Edits to a Minibinder Against an Actinoplanes BON Domain Protein

The target was a BON domain-containing protein from Actinoplanes, possibly one domain of a longer chain. All structures and binding effects described here were predicted by computer, and none was measured in a laboratory.

Target sequence: MHPIRGSDDGGQDADFDVTAWVAGLNADDRLADLAAEELSSDPRIRGSRLEISVQNGVVILQGELESEDAREAARRRAWSLPGIRDVCDVVITPMSGV

Starting binder, 79 residues: PSKAELIAAMRETLEAILSMPSLPPDSPNIAAAREGYEKAPGMSIEEAELLLRGMRLFERIVRRRDRVQRRLERERAAQ

Computed backbone of the complex, before any changes:
């Protein structure tokens, strides 16, 4: 059933669905909260300059961690999150130059 | 709130989103926000309210990313 009866004016236009769009944003915001809690609980990551964001189910890790071990731990924990689609790891470490 | 008030708030929110450098202007969420804003006059009040809530949520998400990016840039420049 369409939310607007008999509407050709954009009710079922393939380009936009308000409800679906907002649901996707809410899911991303919820995943970001879970990621922040999960990652901040890890002592290898806590106190670091790691920031976490989510877009379209992709967890984006930005900032600086102190070691490649910490970076791997952050990536692993992000992948364990429910509903995750992908991890975009743009973290910088002191030993990442080569 | 009236539809006109909702649309004015949407415009302000969209302008704030577009002012942030952390996302390209052609991102899917910016495109969705623009399309929703353009179609808002034909929406029910309930749909318009939902759209505005979505746009404000998106603005919050983008602001968080923008703060992180600016902090990283300042720290690199201070080295």
């Amino acid at each position: 059933m369409h939310p607007i009866r008999g509407s050709d004016d954009g009710g079922q236009d393939a380009d936009f669905d308000v409800t679906a769009w907002v649901a996707g944003l809410n899911a991303d915001d919820r995943l970001a909260d879970l990621a922040a809690e999960e990652l901040s609980s890890d002592p290898r990551i806590r106190g670091s300059r790691l920031e976490i964001s989510v877009q379209n189910g992709v967890v984006i890790l930005q900032g600086e961690l102190e070691s490649e071990d910490a970076r791997e731990a952050a990536r692993r924990r992000a992948w364990s999150l429910p509903g995750i689609r992908d991890v975009c790891d743009v973290v910088i470490t002191p030993m990442s130059g080569v | 709130p009236s539809k006109a008030e909702l649309i004015a708030a949407m415009r302000e929110t969209l302008e704030a989103i577009l002012s942030m450098p952390s996302l390209p202007p052609d991102s899917p969420n910016i495109a969705a926000a623009r399309e929703g804003y353009e179609k808002a006059p034909g929406m029910s009040i309930e749909e318009a309210e939902l759209l505005l809530r979505g746009m404000r949520l998106f603005e919050r998400i983008v602001r968080r990313r923008d703060r992180v990016q600016r902090r990283l840039e300042r720290e690199r420049a201070a080295q």

The target's site combined a hydrophobic patch (Phe16, Val18, Trp21, Val22 and Leu25), the adjoining Asn26 and Asp29, and strands bearing Glu51, Gln55 and Gln62. The binder met it mainly with its second and third helices. Each candidate was made from, and compared with, the best design so far, called the incumbent. Edited residues are always the binder's.

Candidate 1. In Glu35Asp/Leu72Phe/Glu75Ala, Glu35 had rested on target Phe16 near the like-charged Asp15, Leu72 had grazed target Gln62 and Gly63, and Glu75 had formed a salt bridge with target Arg49. Computed binding was essentially unchanged, and the incumbent stayed. Phe72 reached target Leu50, but the salt bridge vanished and contact with target Phe16 weakened, so gains and losses may have cancelled.

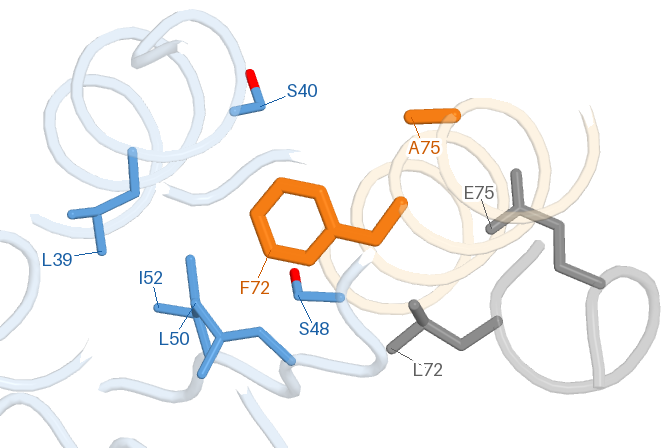
Leu72Phe/Glu75Ala near target Leu39, Ser48, Leu50 and Ile52, with old side chains gray, new ones orange and target residues blue. Dashes in these pictures mark polar contacts in a single prediction; the text counts only contacts that most of the models share.

Candidate 2. Ala32Asn/Ile61Thr changed an alanine lying against target Phe16 and Trp21 and an isoleucine brushing target Leu25 and Asp29. This was a better predicted binder and became the incumbent. Asn32 kept both aromatic partners, while Thr61 made no steady contact. These contacts did not explain the gain.

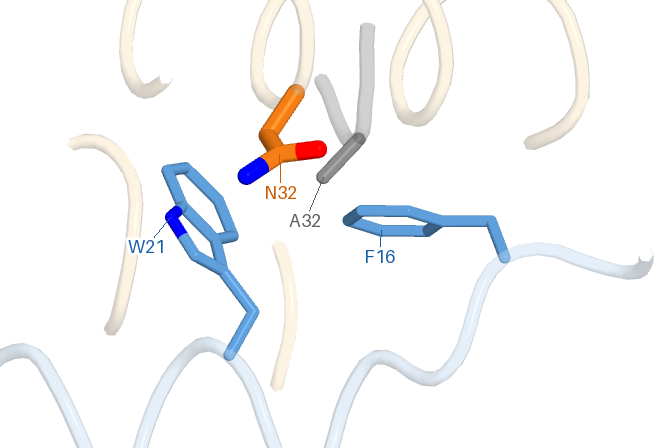
Ala32Asn beside target Phe16 and Trp21.

Candidate 3. Leu50Phe/Gly54Leu enlarged two third-helix residues. Leu50 had packed against target Val18, Thr19 and Val22, and Gly54 had skimmed target Trp21, Val22 and Leu25. The candidate ranked worse and was dropped. Both new side chains reached target Trp21, but the binder sat differently, suggesting that the original fit had little room for the added bulk.

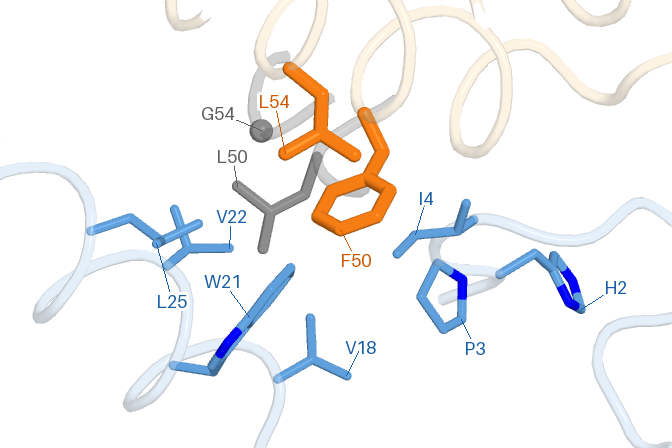
Leu50Phe/Gly54Leu with target Val18, Trp21, Val22 and Leu25.

Candidate 4. Met43Glu/Leu50Tyr replaced a loop methionine touching target Phe16 and Val18, along with the leucine on target Val18, Thr19 and Val22. By the model, it was far less likely to bind, and it was set aside. No reliable placement emerged. A charge beside the hydrophobic patch, a larger ring, or both may have been responsible.

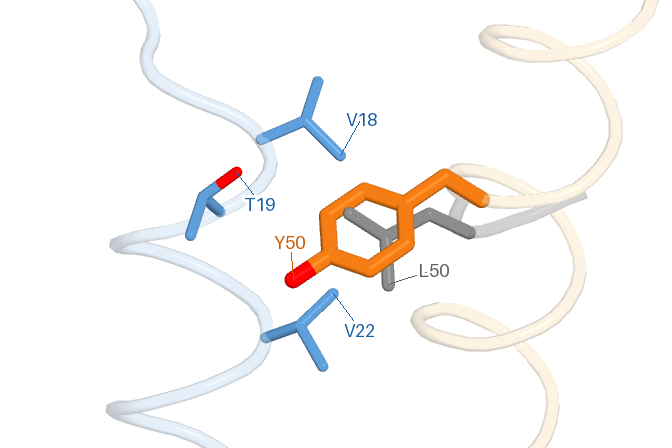
Leu50Tyr with target Val18, Thr19 and Val22.

Candidate 5. Met43Asn altered only the methionine on target Phe16 and Val18. Computed binding went down, so Met43 remained. Asn43 found no steady partner, and the binder shifted, gaining a salt bridge from its Arg60 to target Asp33. A short polar side chain probably could not cover the patch as methionine had.

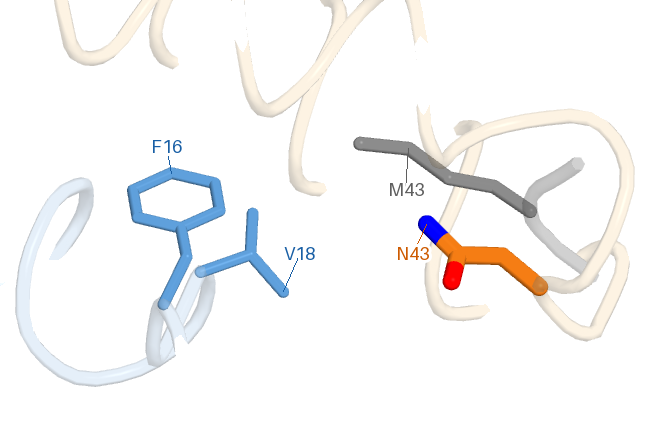
Met43Asn near target Phe16 and Val18.

Candidate 6. Arg64His exchanged a third-helix arginine that had only glancing contact with target Ala32. The result was a poorer predicted binder and was not kept. His64 brushed target Glu51 and Ile52, and binder Leu72 settled against target Gln62. The contacts gave no clear cause, although losing positive charge may have mattered on this acidic target.

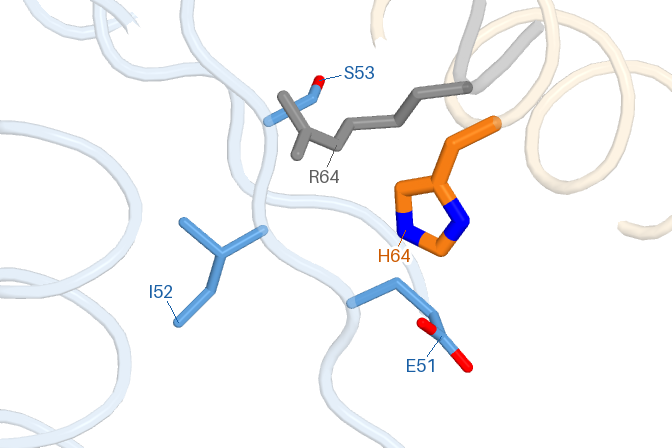
Arg64His near target Glu51, Ile52 and Ser53.

Candidate 7. Asn32Met/Ala33Trp/Leu51Ser changed three residues surrounding target Trp21, of which Asn32 and Leu51 also touched target Phe16. The edits were predicted to diminish binding greatly and were discarded. The binder could not be placed with confidence. Crowding from the second helix and loss of leucine packing from the third were plausible, inseparable causes.

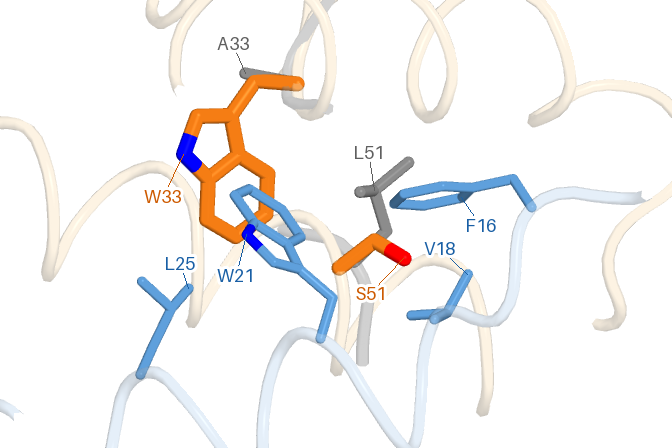
Leu51Ser/Ala33Trp overlaid on the earlier pose, with target Phe16, Val18, Trp21 and Leu25.

Candidate 8. Asn32Ala restored the original residue where asparagine had lain against target Phe16 and Trp21. It ranked about level, and the incumbent kept Asn32. Alanine touched the same two rings. The amide therefore seemed dispensable, which pointed tentatively to Ile61Thr as the source of the gain in candidate 2.

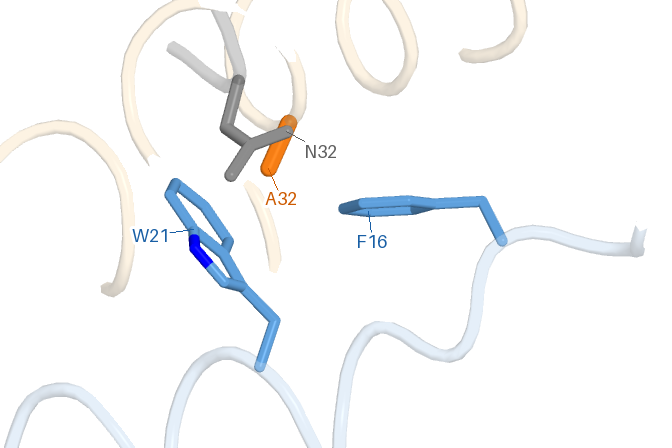
Asn32Ala beside target Phe16 and Trp21.

Candidate 9. Glu35Pro replaced the second-helix glutamate resting on target Phe16. Computed binding fell sharply, and the edit was rejected. The model found no dependable binding position. Proline lacks the backbone amide hydrogen that a helix uses for hydrogen bonding, so it probably distorted the segment facing the aromatic patch.

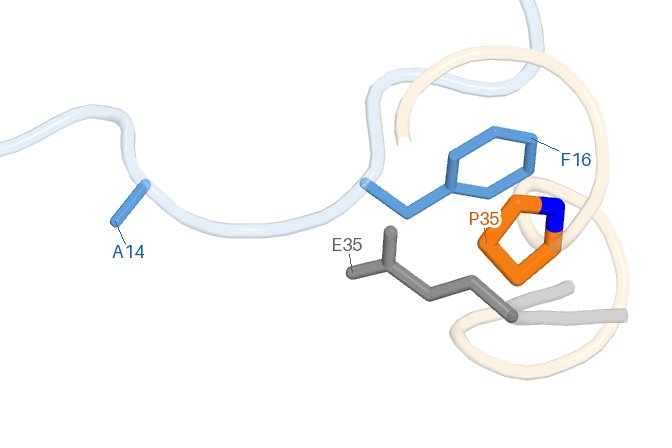
Glu35Pro overlaid on the earlier pose, with target Ala14 and Phe16.

Candidate 10. Asn32Trp/Glu35Met substituted two residues touching target Phe16, the first also touching target Trp21. This candidate ranked worse and went no further. The new side chains kept the same partners, leaving the decline unexplained by contacts. Extra hydrophobic surface here apparently offered no advantage.

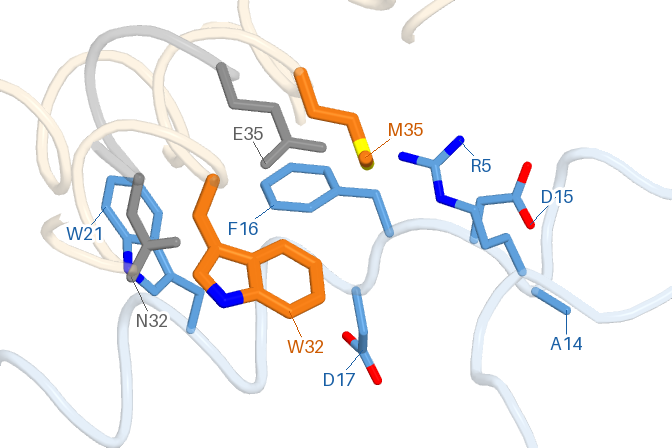
Glu35Met/Asn32Trp with target Asp15, Phe16 and Trp21.

Candidate 11. Met43Tyr/Gly54Glu changed the methionine on target Phe16 and Val18 and the glycine close to target Trp21, Val22 and Leu25. A much poorer predicted binder resulted, and the incumbent stood. Its placement was uncertain. Glutamate may have forced a charge into a tight nonpolar space, though the tyrosine could also have contributed.

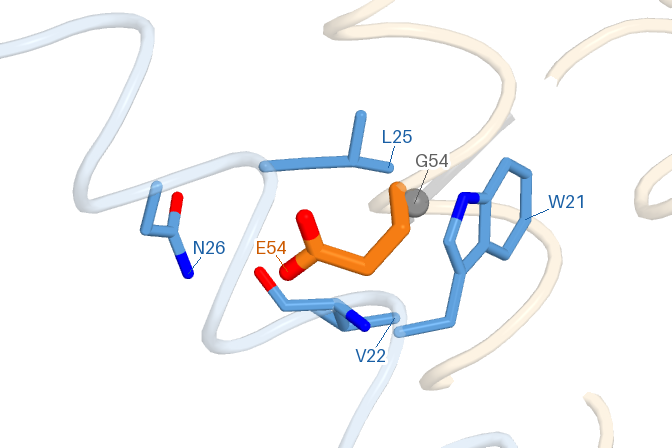
Gly54Glu overlaid on the earlier pose, with target Trp21, Val22, Leu25 and Asn26.

Candidate 12. Gly36Tyr/Lys39Trp/Glu47Val altered three lightly engaged residues. Gly36 had skimmed target Phe16, Lys39 the target loop from Ala14 to Phe16, and Glu47 target Val18. The model judged binding much less likely, and none was retained. No convincing complex formed. Two large rings may have crowded that loop, since light contact need not mean spare room.

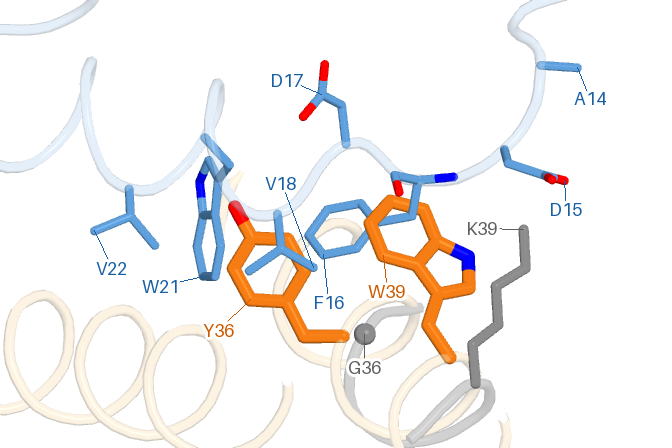
Lys39Trp/Gly36Tyr overlaid on the earlier pose, with target Ala14, Asp15, Phe16 and Val18.

Candidate 13. Asp26Phe/Pro28Gln/Leu57Arg replaced two second-helix residues without steady target contacts and a leucine lying against target Leu25, Asn26 and Asp29. These edits were predicted to boost binding greatly, giving a new incumbent. Arg57 hydrogen-bonded to target Asn26 and the Leu25 backbone and formed a salt bridge with target Asp29. Phe26 covered target Gln55 and Ile60, Gln28 grazed target Asn56, and the unedited binder Pro25 now met target Val58, Ile60 and Cys88. Arginine probably suited the polar rim while the strand packing widened the interface, but no edit was tested alone.

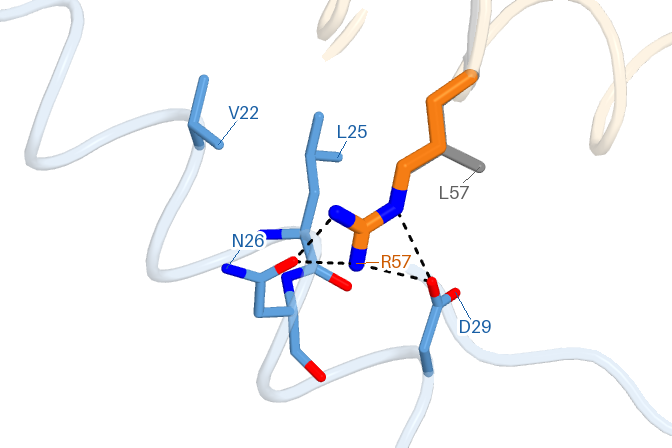
Leu57Arg with target Val22, Leu25, Asn26 and Asp29.

Candidate 14. Glu75Arg reversed the charge of a third-helix residue that now had no steady target contact. It ranked far worse, so Glu75 stayed. Arg75 hydrogen-bonded to the backbone of target Ser40 and Ile45 but lay near the like-charged target Arg46. The binder shifted and its Pro25 left the strands, a loss that probably outweighed the new bonds.

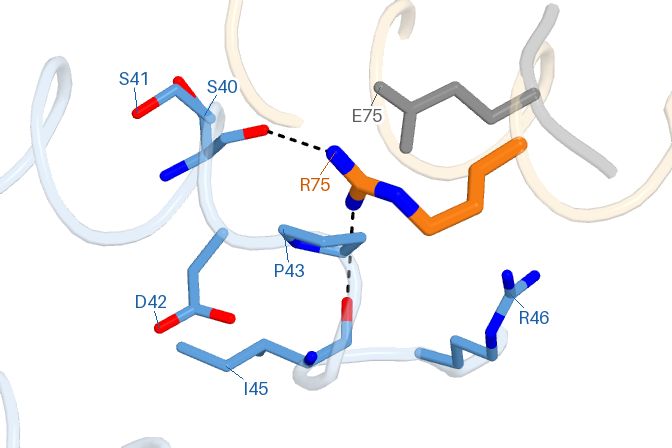
Glu75Arg with target Ser40, Pro43, Ile45 and Arg46.

Candidate 15. Glu35Phe/Leu50Tyr put rings in place of the glutamate on target Phe16 and the leucine on target Val18 and Val22. Computed binding went down steeply, and the pair was abandoned. Phe35 still touched target Phe16, while Tyr50 traded target Val18 for Thr19. The binder moved and again lost its Pro25 packing, perhaps displaced by the added bulk.

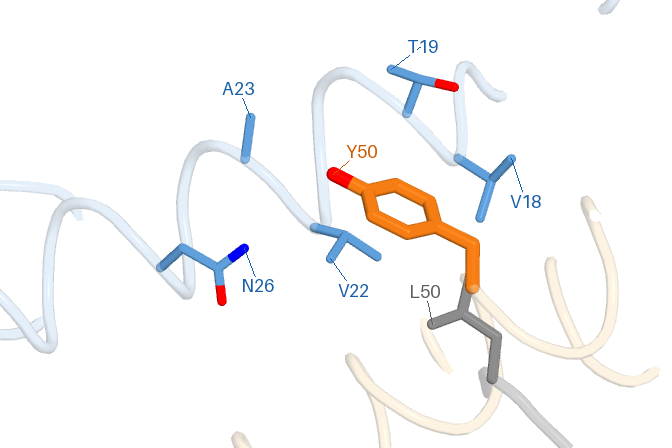
Leu50Tyr with target Val18, Thr19, Val22 and Asn26.

Candidate 16. Arg65Ser shortened a third-helix residue lying against target Gln62. This was a far better predicted binder and took over as incumbent. Ser65 hydrogen-bonded to target Gln62 through both backbone and side chain, and binder Leu23 gained contact with the same glutamine. The small polar residue probably let the helix sit closer to the strand.

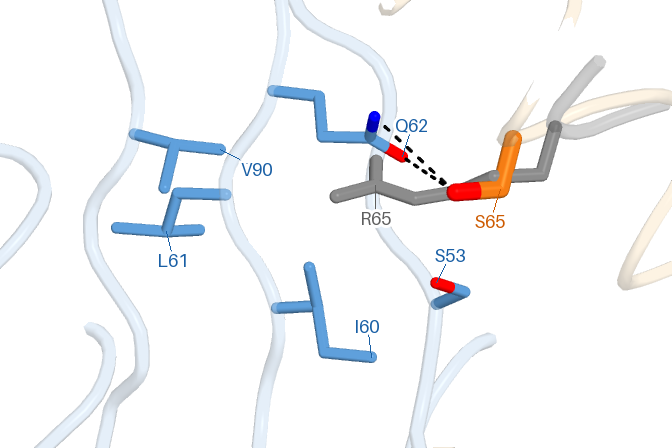
Arg65Ser with target Ser53, Ile60, Gln62 and Val90.

Candidate 17. Ser65Gln lengthened the residue hydrogen-bonded to target Gln62. The edit was predicted to diminish binding, and serine was retained. Gln65 bonded instead to the backbone of target Leu50 and Ile52. The binder shifted, its Leu23 losing target Gln62 and Val90 and its Pro25 losing target Val58. Like arginine, glutamine seemed too long for this position.

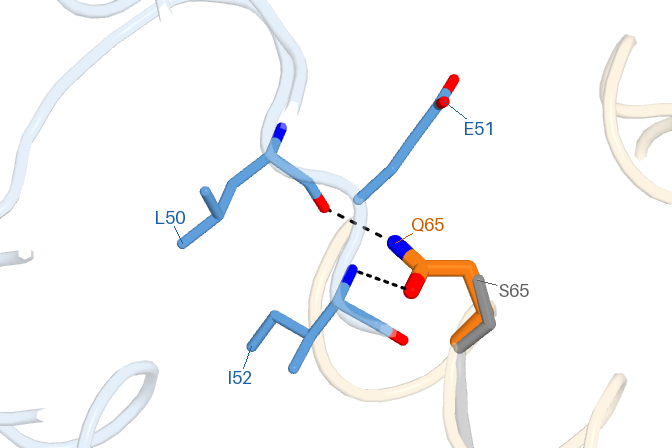
Ser65Gln with target Leu50, Glu51 and Ile52.

Candidate 18. Met55Trp replaced a third-helix methionine packed against target Trp21. The candidate ranked far worse and was not adopted. No trustworthy arrangement of the complex was found. A rigid indole probably could not fit where flexible methionine had conformed to the target's ring.

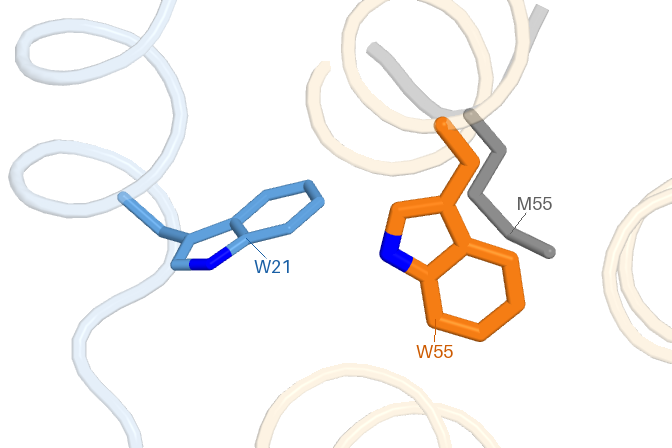
Met55Trp beside target Trp21.

The best design overall was candidate 16, carrying Asp26Phe/Pro28Gln/Ala32Asn/Leu57Arg/Ile61Thr/Arg65Ser. It ranked far better than the start, and its interface was predicted with confidence.

Final binder: PSKAELIAAMRETLEAILSMPSLPPFSQNIANAREGYEKAPGMSIEEAELLLRGMRRFERTVRRSDRVQRRLERERAAQ

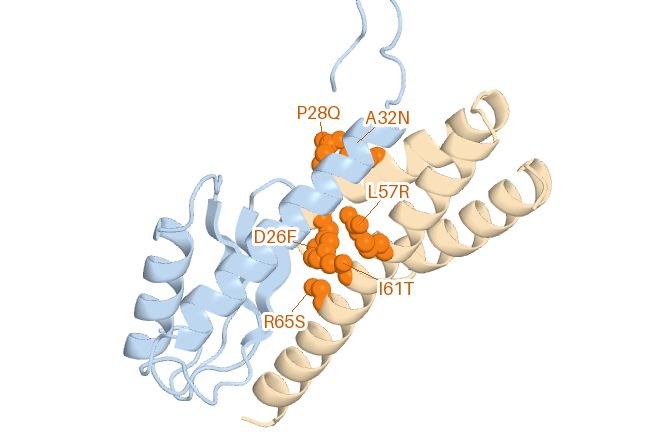
The final complex, with the target pale blue, the binder pale orange and side chains differing from the start as orange spheres.

The predictions favored a close fit around target Phe16, Val18, Trp21 and Val22: small residues at binder positions 32, 33 and 54, and leucine or methionine at 43, 50, 51 and 55. At the polar rim they favored binder Arg57 facing target Asn26 and Asp29, and Arg64, which ended up paired with target Glu51. On the target's strands they favored nonpolar packing from binder Leu23, Pro25 and Phe26, with a short hydrogen-bonding residue at 65 facing target Gln62.

The predictions disfavored polar replacements for binder Met43, proline at 35, long side chains at 65 and arginine at 75. They also disfavored new aromatic rings around the target's hydrophobic patch, although only Met55Trp tested this in isolation. New contacts did not compensate when they came at the cost of packing on the strands.